Researcher: The target is a PTS EIIB type-1 domain-containing protein from Streptomyces: MPALSGEQDPGPASGEPGPDALAILRGVGGRENVTRLTHCFVRLRFRLSDPDATDLDALRAHPLVAFAVWQADELHIAPRRDLFRLFAELREALGAAGTP

The starting antibody Fv, numbered sequentially along each chain, is: VH: QVQLVQSGAEVKKPGASVKVSCKASGYTFTGNNMHWVRQAPGQGLEWIGYIGPGSGSTYYNQKFKNRVTMTRDTSTSTAYMELSRLRSEDTAVYYCARRTQRRKLPTPLIDIWGQGTTLTVSS VL: DIQMTQSPSSLSASVGDRVTITCKASQSVSPEDIHLLNWYQQKPGKAPKLLIYAASTLQSGVPSRFSGSGSGTDFTLTISPVQAEDFATYYCQQDRSYPNTFGAGTKLELK

The two are predicted to dock like this:
């Protein structure tokens, strides 16, 4: 059985999102507020059930966030780096059964 | 009607502190961040920082971070900004301003401003 | 920090004129063509008033004689035709990063 844990763990150990992913989740209004998460090469794209539960100031103040804007029905967040890692952590935090 | 009403003018000596209040009415105080901006005489506008009145979380312009403290009292819907170790260069009008939580706009907007509080720092 | 440079610092105009105010950012404020640039008007003794956001979108209640344009680092505010109530100081403001920064202002005076 390979030891998937036990090496230097650069991110969350047991599938918990790292602090950057947690900060993004808080800024978008929490896990329960996210109805859809997708991405392009530069942006995370959130569709939210309650857009008023967001805190764009907090998102834009975060060191990893290059910008955060509403575009149409979606909240777009461009991280300065690590887009695909952040997406994977967010998808795992949102749960396989609850959110596409 | 949305209003931000600020405390009155202050005259202080160098080295003192000032605490400016900003009472909000006509909207959900805890649902909208409060920004603070100042304007020295004959000068432009300078952003100081913001407070999230629900959480109490703050973010300060680095120029002020060791001298500014933003707080709020949610029971009175009042935000406060305290500036310590005052210098003559702190002479300015200090504004509180609401940042909207507007859906579907590309950016949140600072749309409602208080009337301003004049601070004079002189020997 | 993103520095905002406005020009001119002042100008004189008559009612009916077309005036243009420019604003230059030290780095782009238009990531992915989203223009994080606002314009404010301020009259003496009053708080600033938002005129234009996202470079070109008029705030509610702002007359159509105000218009904004530009992208990246270079933006303009145009007033055409100037009315008596438009004599004021105008500020651009970038909203891409903290600290949010403003231009030094352009004072529009009656000729």
């Amino acid at each position: 059985m390979p030891a998937l844990s036990g090496e230097q763990d650069p991110g969350p150990a047991s599938g918990e999102p790292g602090p950057d992913a947690l900060a993004i989740l808080r800024g978008v209004g929490g896990r329960e507020n996210v109805t859809r998460l997708t991405h392009c090469f530069v942006r995370l794209r959130f569709r939210l059930s309650d857009p008023d539960a967001t805190d764009l100031d907090a998102l834009r103040a975060h060191p990893l966030v290059a910008f955060a804007v509403w575009q149409a029905d979606e909240l777009h967040i461009a991280p300065r780096r690590d887009l695909f890692r952040l997406f994977a952590e967010l998808r795992e935090a949102l749960g396989a059964a609850g959110t596409p | 009607q949305v209003q931000l009403v600020q405390s009155g003018a202050e005259v202080k000596k160098p080295g003192a502190s000032v605490k400016v209040s900003c009472k909000a009415s006509g909207y959900t105080f805890t649902g909208n961040n409060m920004h603070w901006v100042r304007q020295a005489p004959g000068q432009g506008l300078e952003w100081i920082g913001y407070i999230g009145p629900g959480s109490g979380s703050t973010y300060y312009n680095q120029k002020f971070k060791n001298r500014v403290t933003m707080t709020r009292d949610t029971s009175t819907s009042t935000a406060y900004m305290e500036l310590s170790r005052l210098r003559s260069e702190d002479t300015a009008v200090y504004y509180c301003a609401r940042r909207t939580q507007r859906r579907k706009l590309p950016t949140p907007l600072i749309d409602i401003w208080g009337q301003g509080t004049t601070l004079t720092v002189s020997s | 920090d993103i520095q905002m440079t406005q020009s001119p610092s002042s100008l004189s105009a008559s009612v009916g004129d077309r005036v243009t105010i420019t604003c230059k950012a030290s780095q782009s404020v238009s990531p992915e063509d989203i223009h994080l640039l606002n314009w404010y008007q301020q009259k003496p003794g009053k708080a600033p008033k938002l005129l234009i956001y996202a470079a070109s979108t008029l705030q509610s209640g702002v007359p159509s004689r105000f218009s904004g344009s530009g992208s990246g680092t270079d933006f303009t505010l145009t007033i055409s035709p100037v009315q008596a109530e438009d004599f004021a100081t105008y500020y651009c403001q970038q909203d891409r990063s903290y600290p949010n920064t403003f231009g030094a202002g352009t004072k529009l005076e009656l000729k």

Modeller: All structures and binding outcomes here are computed predictions, not measurements.

Researcher: What is your best estimate of how heavy Q101H + heavy K104Y + light E32D affects binding?

Modeller: It roughly preserves it, by this estimate, so the start remains the working design. Heavy H101 keeps glutamine's hydrogen bond to the target's T54 backbone, and heavy Y104 only grazes the target. Light D32 trades glutamate's packing against target R43 and F67 for a salt bridge with R43.

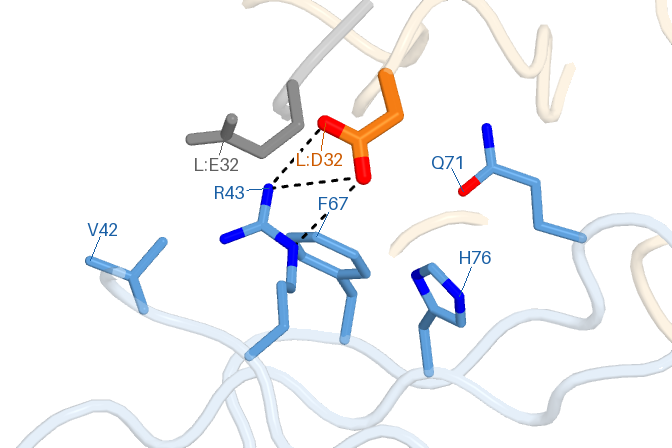
Light E32D near target R43 and F67, with the old side chain gray, the new one orange and target residues blue. These views use one predicted model apiece and draw its polar contacts as dashes; the text goes by what most predictions agree on, which may be fewer bonds.

Researcher: How does light D95S change affinity?

Modeller: It probably lowers it, the prediction says, so aspartate stays. Light D95 forms a salt bridge and a backbone hydrogen bond with target R60. The variant cannot be placed reliably, but losing the charge that pairs with that arginine is a plausible cause.

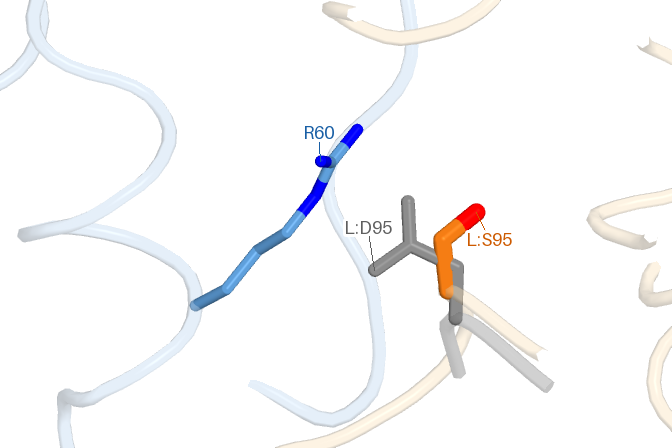
Light D95S beside target R60.

Researcher: Does heavy R99Y push affinity up or down?

Modeller: Far down, as modelled, and it is dropped. Heavy R99, in CDR-H3, forms a salt bridge with target D57, which neutral tyrosine cannot do. No dependable structure emerges, but I infer that this pairing outweighs any repulsion from nearby target R60.

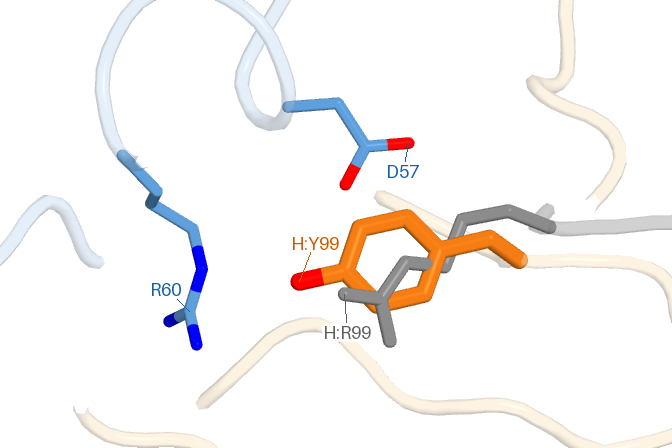
Heavy R99Y with target D57 and R60.

Researcher: Would heavy N33D + heavy Q101H + heavy K104Y strengthen, weaken or preserve binding?

Modeller: Weaken it greatly, by this estimate, so none is kept. The binding geometry is uncertain, but the latter two changes were tolerated earlier, which casts suspicion on heavy N33D. The asparagine hydrogen-bonds to target D55 and D57, and aspartate would put a negative charge beside both.

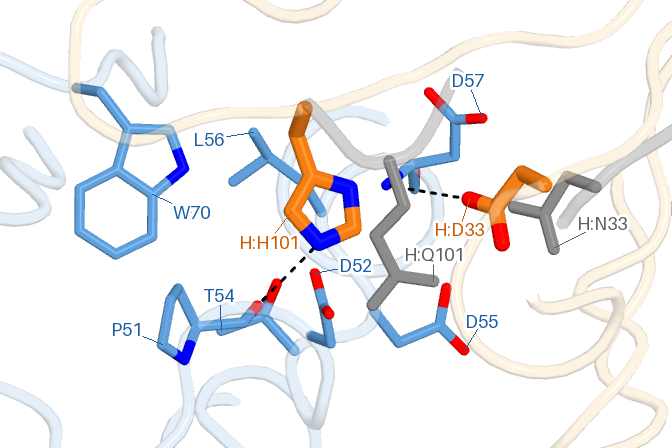
Heavy Q101H and N33D near target T54, D55 and D57.

Researcher: What does heavy G31S + heavy T107Y + light P31Y do to affinity?

Modeller: It is predicted to raise it greatly, and this becomes the working design. Light P31 rested against target F67 alone. Tyrosine also reaches target R43, V69 and H76, hydrogen-bonding to R43 and H76, while light E32 stops packing against R43. Heavy S31 makes no lasting contact and heavy Y107 only brushes the target, so light Y31 seems the likeliest contributor, though it is not isolated.

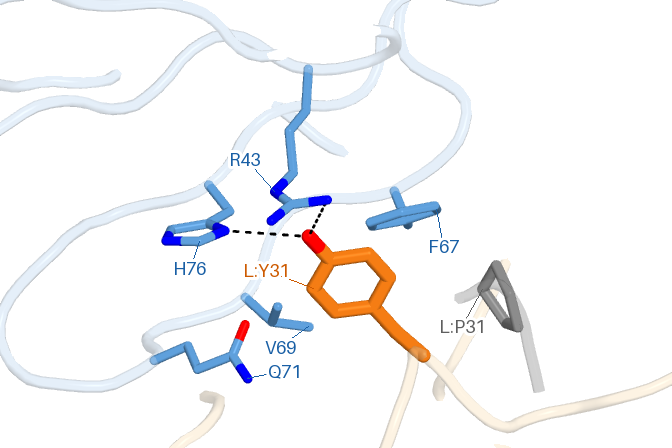
Light P31Y among target R43, F67, V69 and H76.

Researcher: I'd welcome your opinion on which way light I34Y moves affinity.

Modeller: Up, in the prediction, and it joins the working design. Isoleucine lay against target V69, whereas the larger ring covers both F67 and V69, which may explain the gain. Light L36 also meets target F67, and light R96 hydrogen-bonds to the target's A66 backbone, although light Y31 loses target R43.

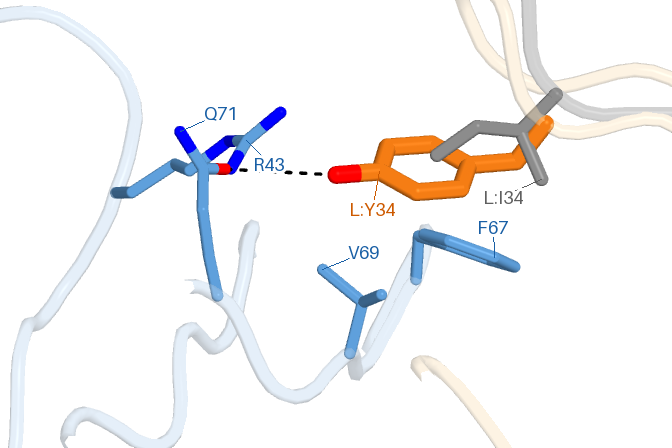
Light I34Y near target F67 and V69, with the old binder laid onto the new pose.

Researcher: Could you estimate how heavy R99S + light Y34H affects binding?

Modeller: It weakens it sharply, by this estimate, and neither is kept. Light H34 still sits against target F67 and V69, but heavy S99 scarcely reaches target D57. The lost salt bridge is the likelier cause.

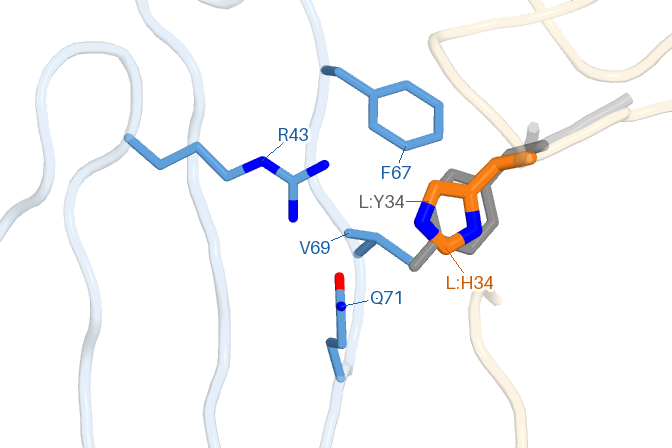
Light Y34H beside target F67 and V69.

Researcher: How does heavy N33H + light Y31T + light R96L change affinity?

Modeller: Predicted affinity falls steeply, so the working design stands. Heavy N33 hydrogen-bonded to target D55 and D57, light Y31 lay against target F67 and A78, and light R96 bonded to the target's A66 backbone. Without a trustworthy structure for the variant, I cannot say which of these suffers.

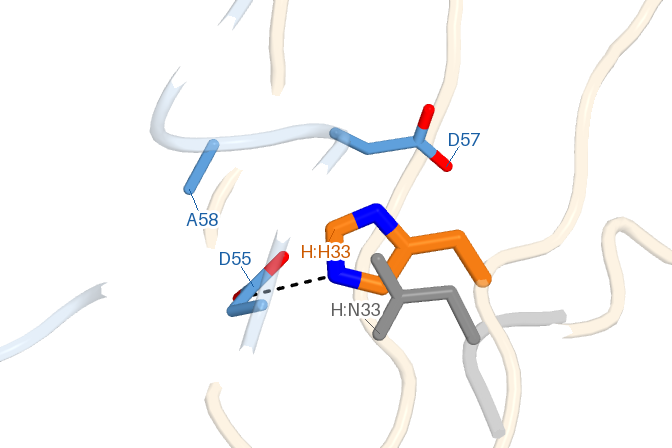
Heavy N33H near target D55, D57 and A58.

Researcher: Does heavy Y50R + heavy R103G + heavy Y107Q send affinity up or down?

Modeller: Far down, as computed, and the set is discarded. Heavy R50 gains a salt bridge with target D55 but gives up tyrosine's contacts with target D57 and A58. Glycine removes heavy R103's packing against target P51 and W70 and its salt bridge with D73, while heavy 107 stays peripheral. Light D95 and Y98 also lose their bonds to target R60 and D57, so the disturbance seems to spread.

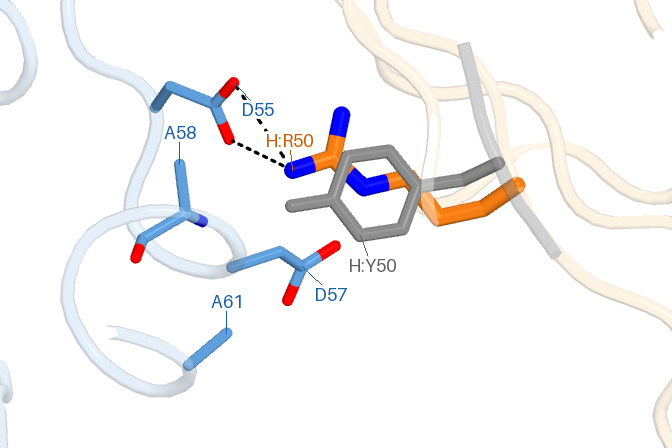
Heavy Y50R with target D55, D57 and A58.

Researcher: Would heavy Y107H + light R96I + light Y98I strengthen, weaken or preserve binding?

Modeller: Weaken it greatly, by this estimate, so none carries forward. Light Y98 hydrogen-bonded to target D57 and lay across D57, R60 and A61; isoleucine retains only A61. Light I96 exchanges a bond to the target's backbone for contact with target F67, and light D95 loses its salt bridge. Heavy 107 remains marginal, so I suspect the light changes.

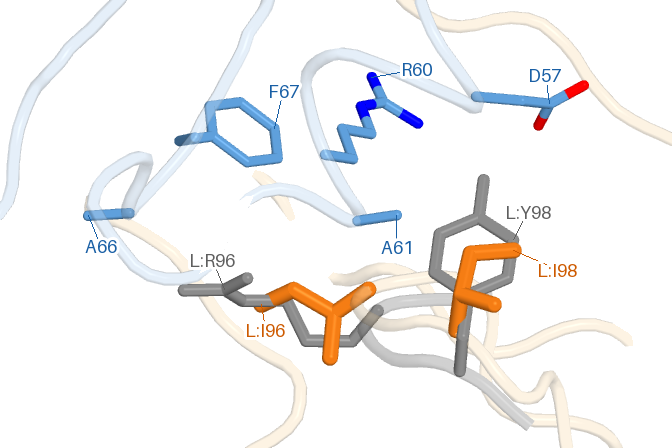
Light Y98I and R96I near target D57, R60, A61 and F67.

Researcher: How does heavy H35Y change affinity?

Modeller: It probably leaves it about unchanged, as modelled, and histidine stays. Both residues hydrogen-bond to target D57, and tyrosine's extra packing there brings no evident benefit.

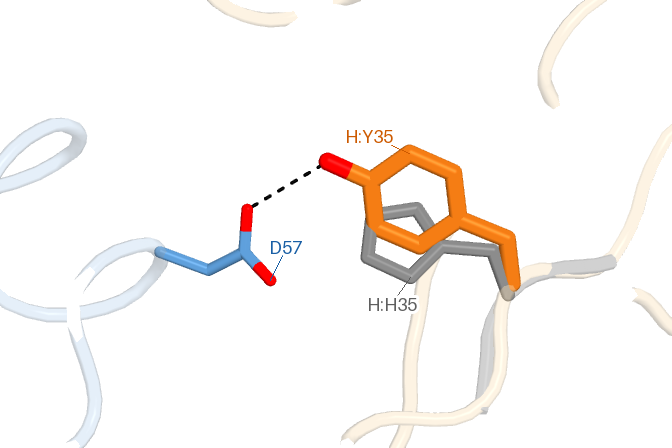
Heavy H35Y beside target D57.

Researcher: Which way does light E32D + light Y34I + light R96L push affinity?

Modeller: Down, in the prediction, so the working design holds. Light D32 preserves the salt bridge with target R43, but light I34 and L36 lose target F67, and light L96 loses the bond to the target's A66 backbone. That fits the earlier preference for tyrosine at light 34, though the changes may share the cost.

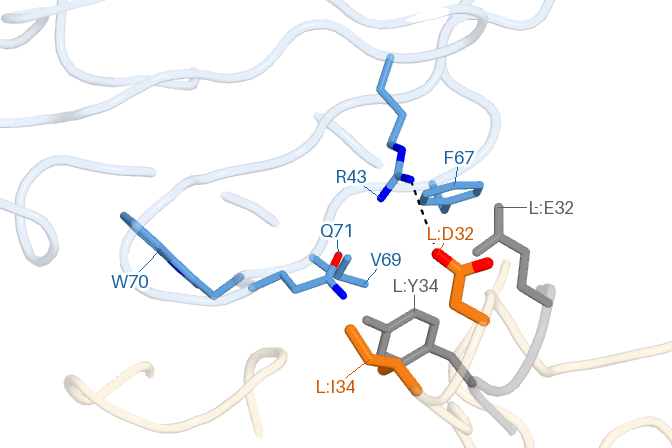
Light Y34I and E32D near target R43, F67, V69 and Q71.

Researcher: What is your estimate for binding with light L36F?

Modeller: Weaker, by this estimate, so leucine stays. Phenylalanine keeps the contact with target F67 and adds V69, so the contacts alone do not explain the decline.

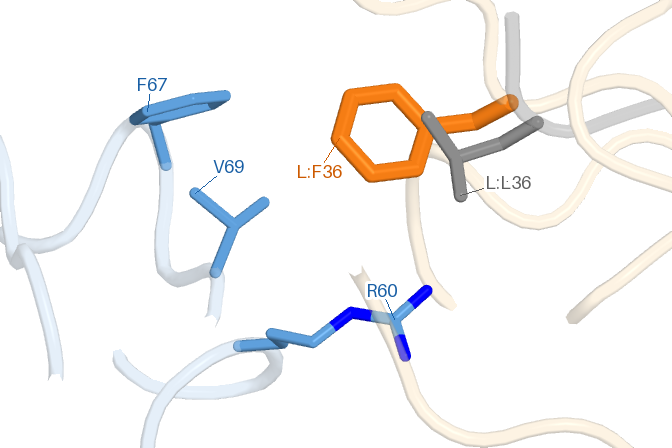
Light L36F with target R60, F67 and V69.

Researcher: What does heavy R102S + heavy Y107T do to affinity?

Modeller: It is predicted to raise it, and both enter the working design. Heavy Y107 only skimmed target L56 and R60, whereas threonine, the starting residue, now settles against target F67. Neighbouring heavy P108 gains contact with target R60. Heavy S102 grazes target W70, where arginine had no stable contact. Smaller side chains may let this loop seat better, but their effects cannot be separated.

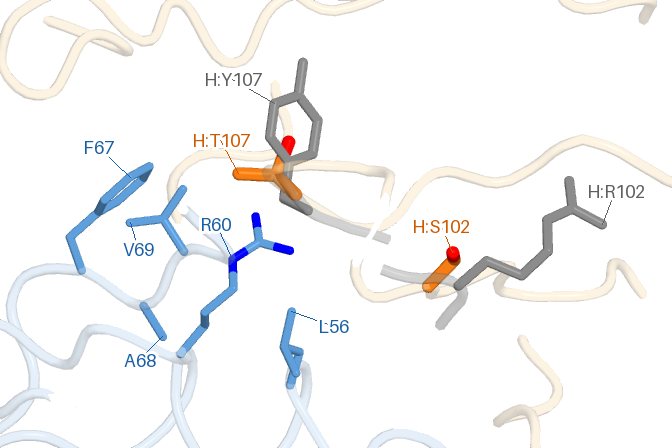
Heavy Y107T and R102S with target L56, R60 and F67.

Researcher: In this working design, does heavy R99Y move affinity up or down?

Modeller: Far down again, as modelled, so arginine stays. Tyrosine hydrogen-bonds to target D57 and R60, but the salt bridge is gone. Heavy P106 loses its backbone bond to target W70, heavy T107 leaves target F67, and light Y34 loses a hydrogen bond to target Q71. Neutral hydrogen bonds apparently cannot replace the charge pair.

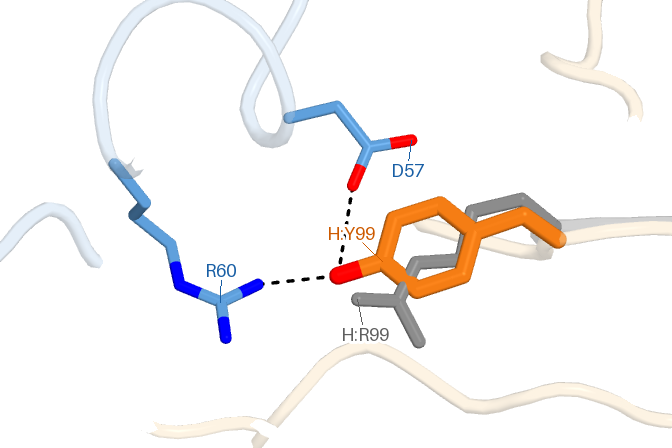
Heavy R99Y beside target D57 and R60.

Researcher: Would heavy S31Q + light L36F + light D95W strengthen, weaken or preserve binding?

Modeller: Weaken it severely, by this estimate, and none is adopted. No reliable complex emerges. Heavy S31 hardly met the target, while light L36F was unfavorable alone and light D95W removes the charge paired with target R60, so both light changes are plausible causes.

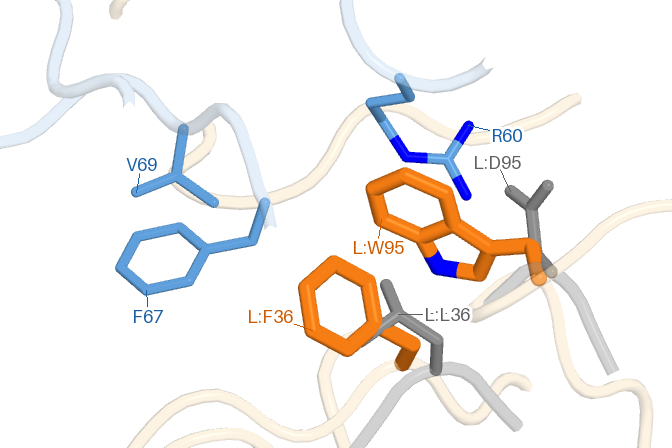
Light L36F and D95W near target R60, F67 and V69.

Researcher: Which design comes out best overall?

Modeller: The one carrying heavy G31S + heavy R102S + light P31Y + light I34Y, with heavy 107 back at threonine. It is predicted to bind far better than the start, through a confidently modelled interface: VH: QVQLVQSGAEVKKPGASVKVSCKASGYTFTSNNMHWVRQAPGQGLEWIGYIGPGSGSTYYNQKFKNRVTMTRDTSTSTAYMELSRLRSEDTAVYYCARRTQSRKLPTPLIDIWGQGTTLTVSS VL: DIQMTQSPSSLSASVGDRVTITCKASQSVSYEDYHLLNWYQQKPGKAPKLLIYAASTLQSGVPSRFSGSGSGTDFTLTISPVQAEDFATYYCQQDRSYPNTFGAGTKLELK

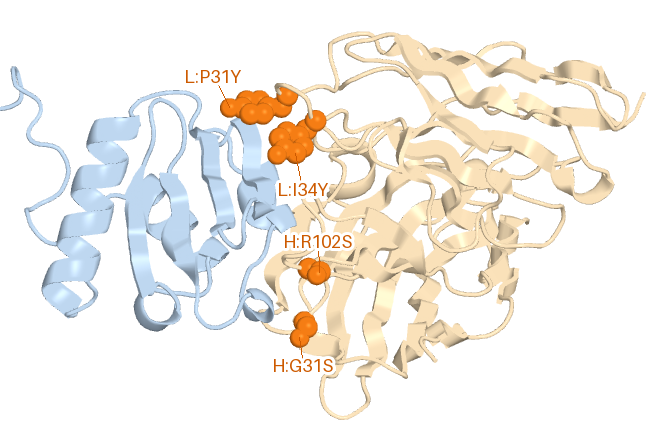
The whole final complex, with the target pale blue, the binder pale orange and side chains that differ from the start as orange spheres.

Researcher: What does this target want from a binder?

Modeller: The predictions favor opposite charges facing the target's helical D57 and R60: arginine at heavy 99 and aspartate at light 95. Around target D57 they favor hydrogen-bonding and aromatic side chains, namely heavy N33, heavy Y50, light Y98, and either histidine or tyrosine at heavy 35.

Over the target's hydrophobic strand residues F67 and V69, they favor tyrosine at light 34 and leucine at light 36. Tyrosine at light 31 and small residues at heavy 102 and 107 also look useful, though only combined changes support them. Either acidic residue at light 32 can pair with target R43.

They argue against removing either central salt bridge, placing an acid beside target D55 and D57, or enlarging light 36 to phenylalanine simply to add contact.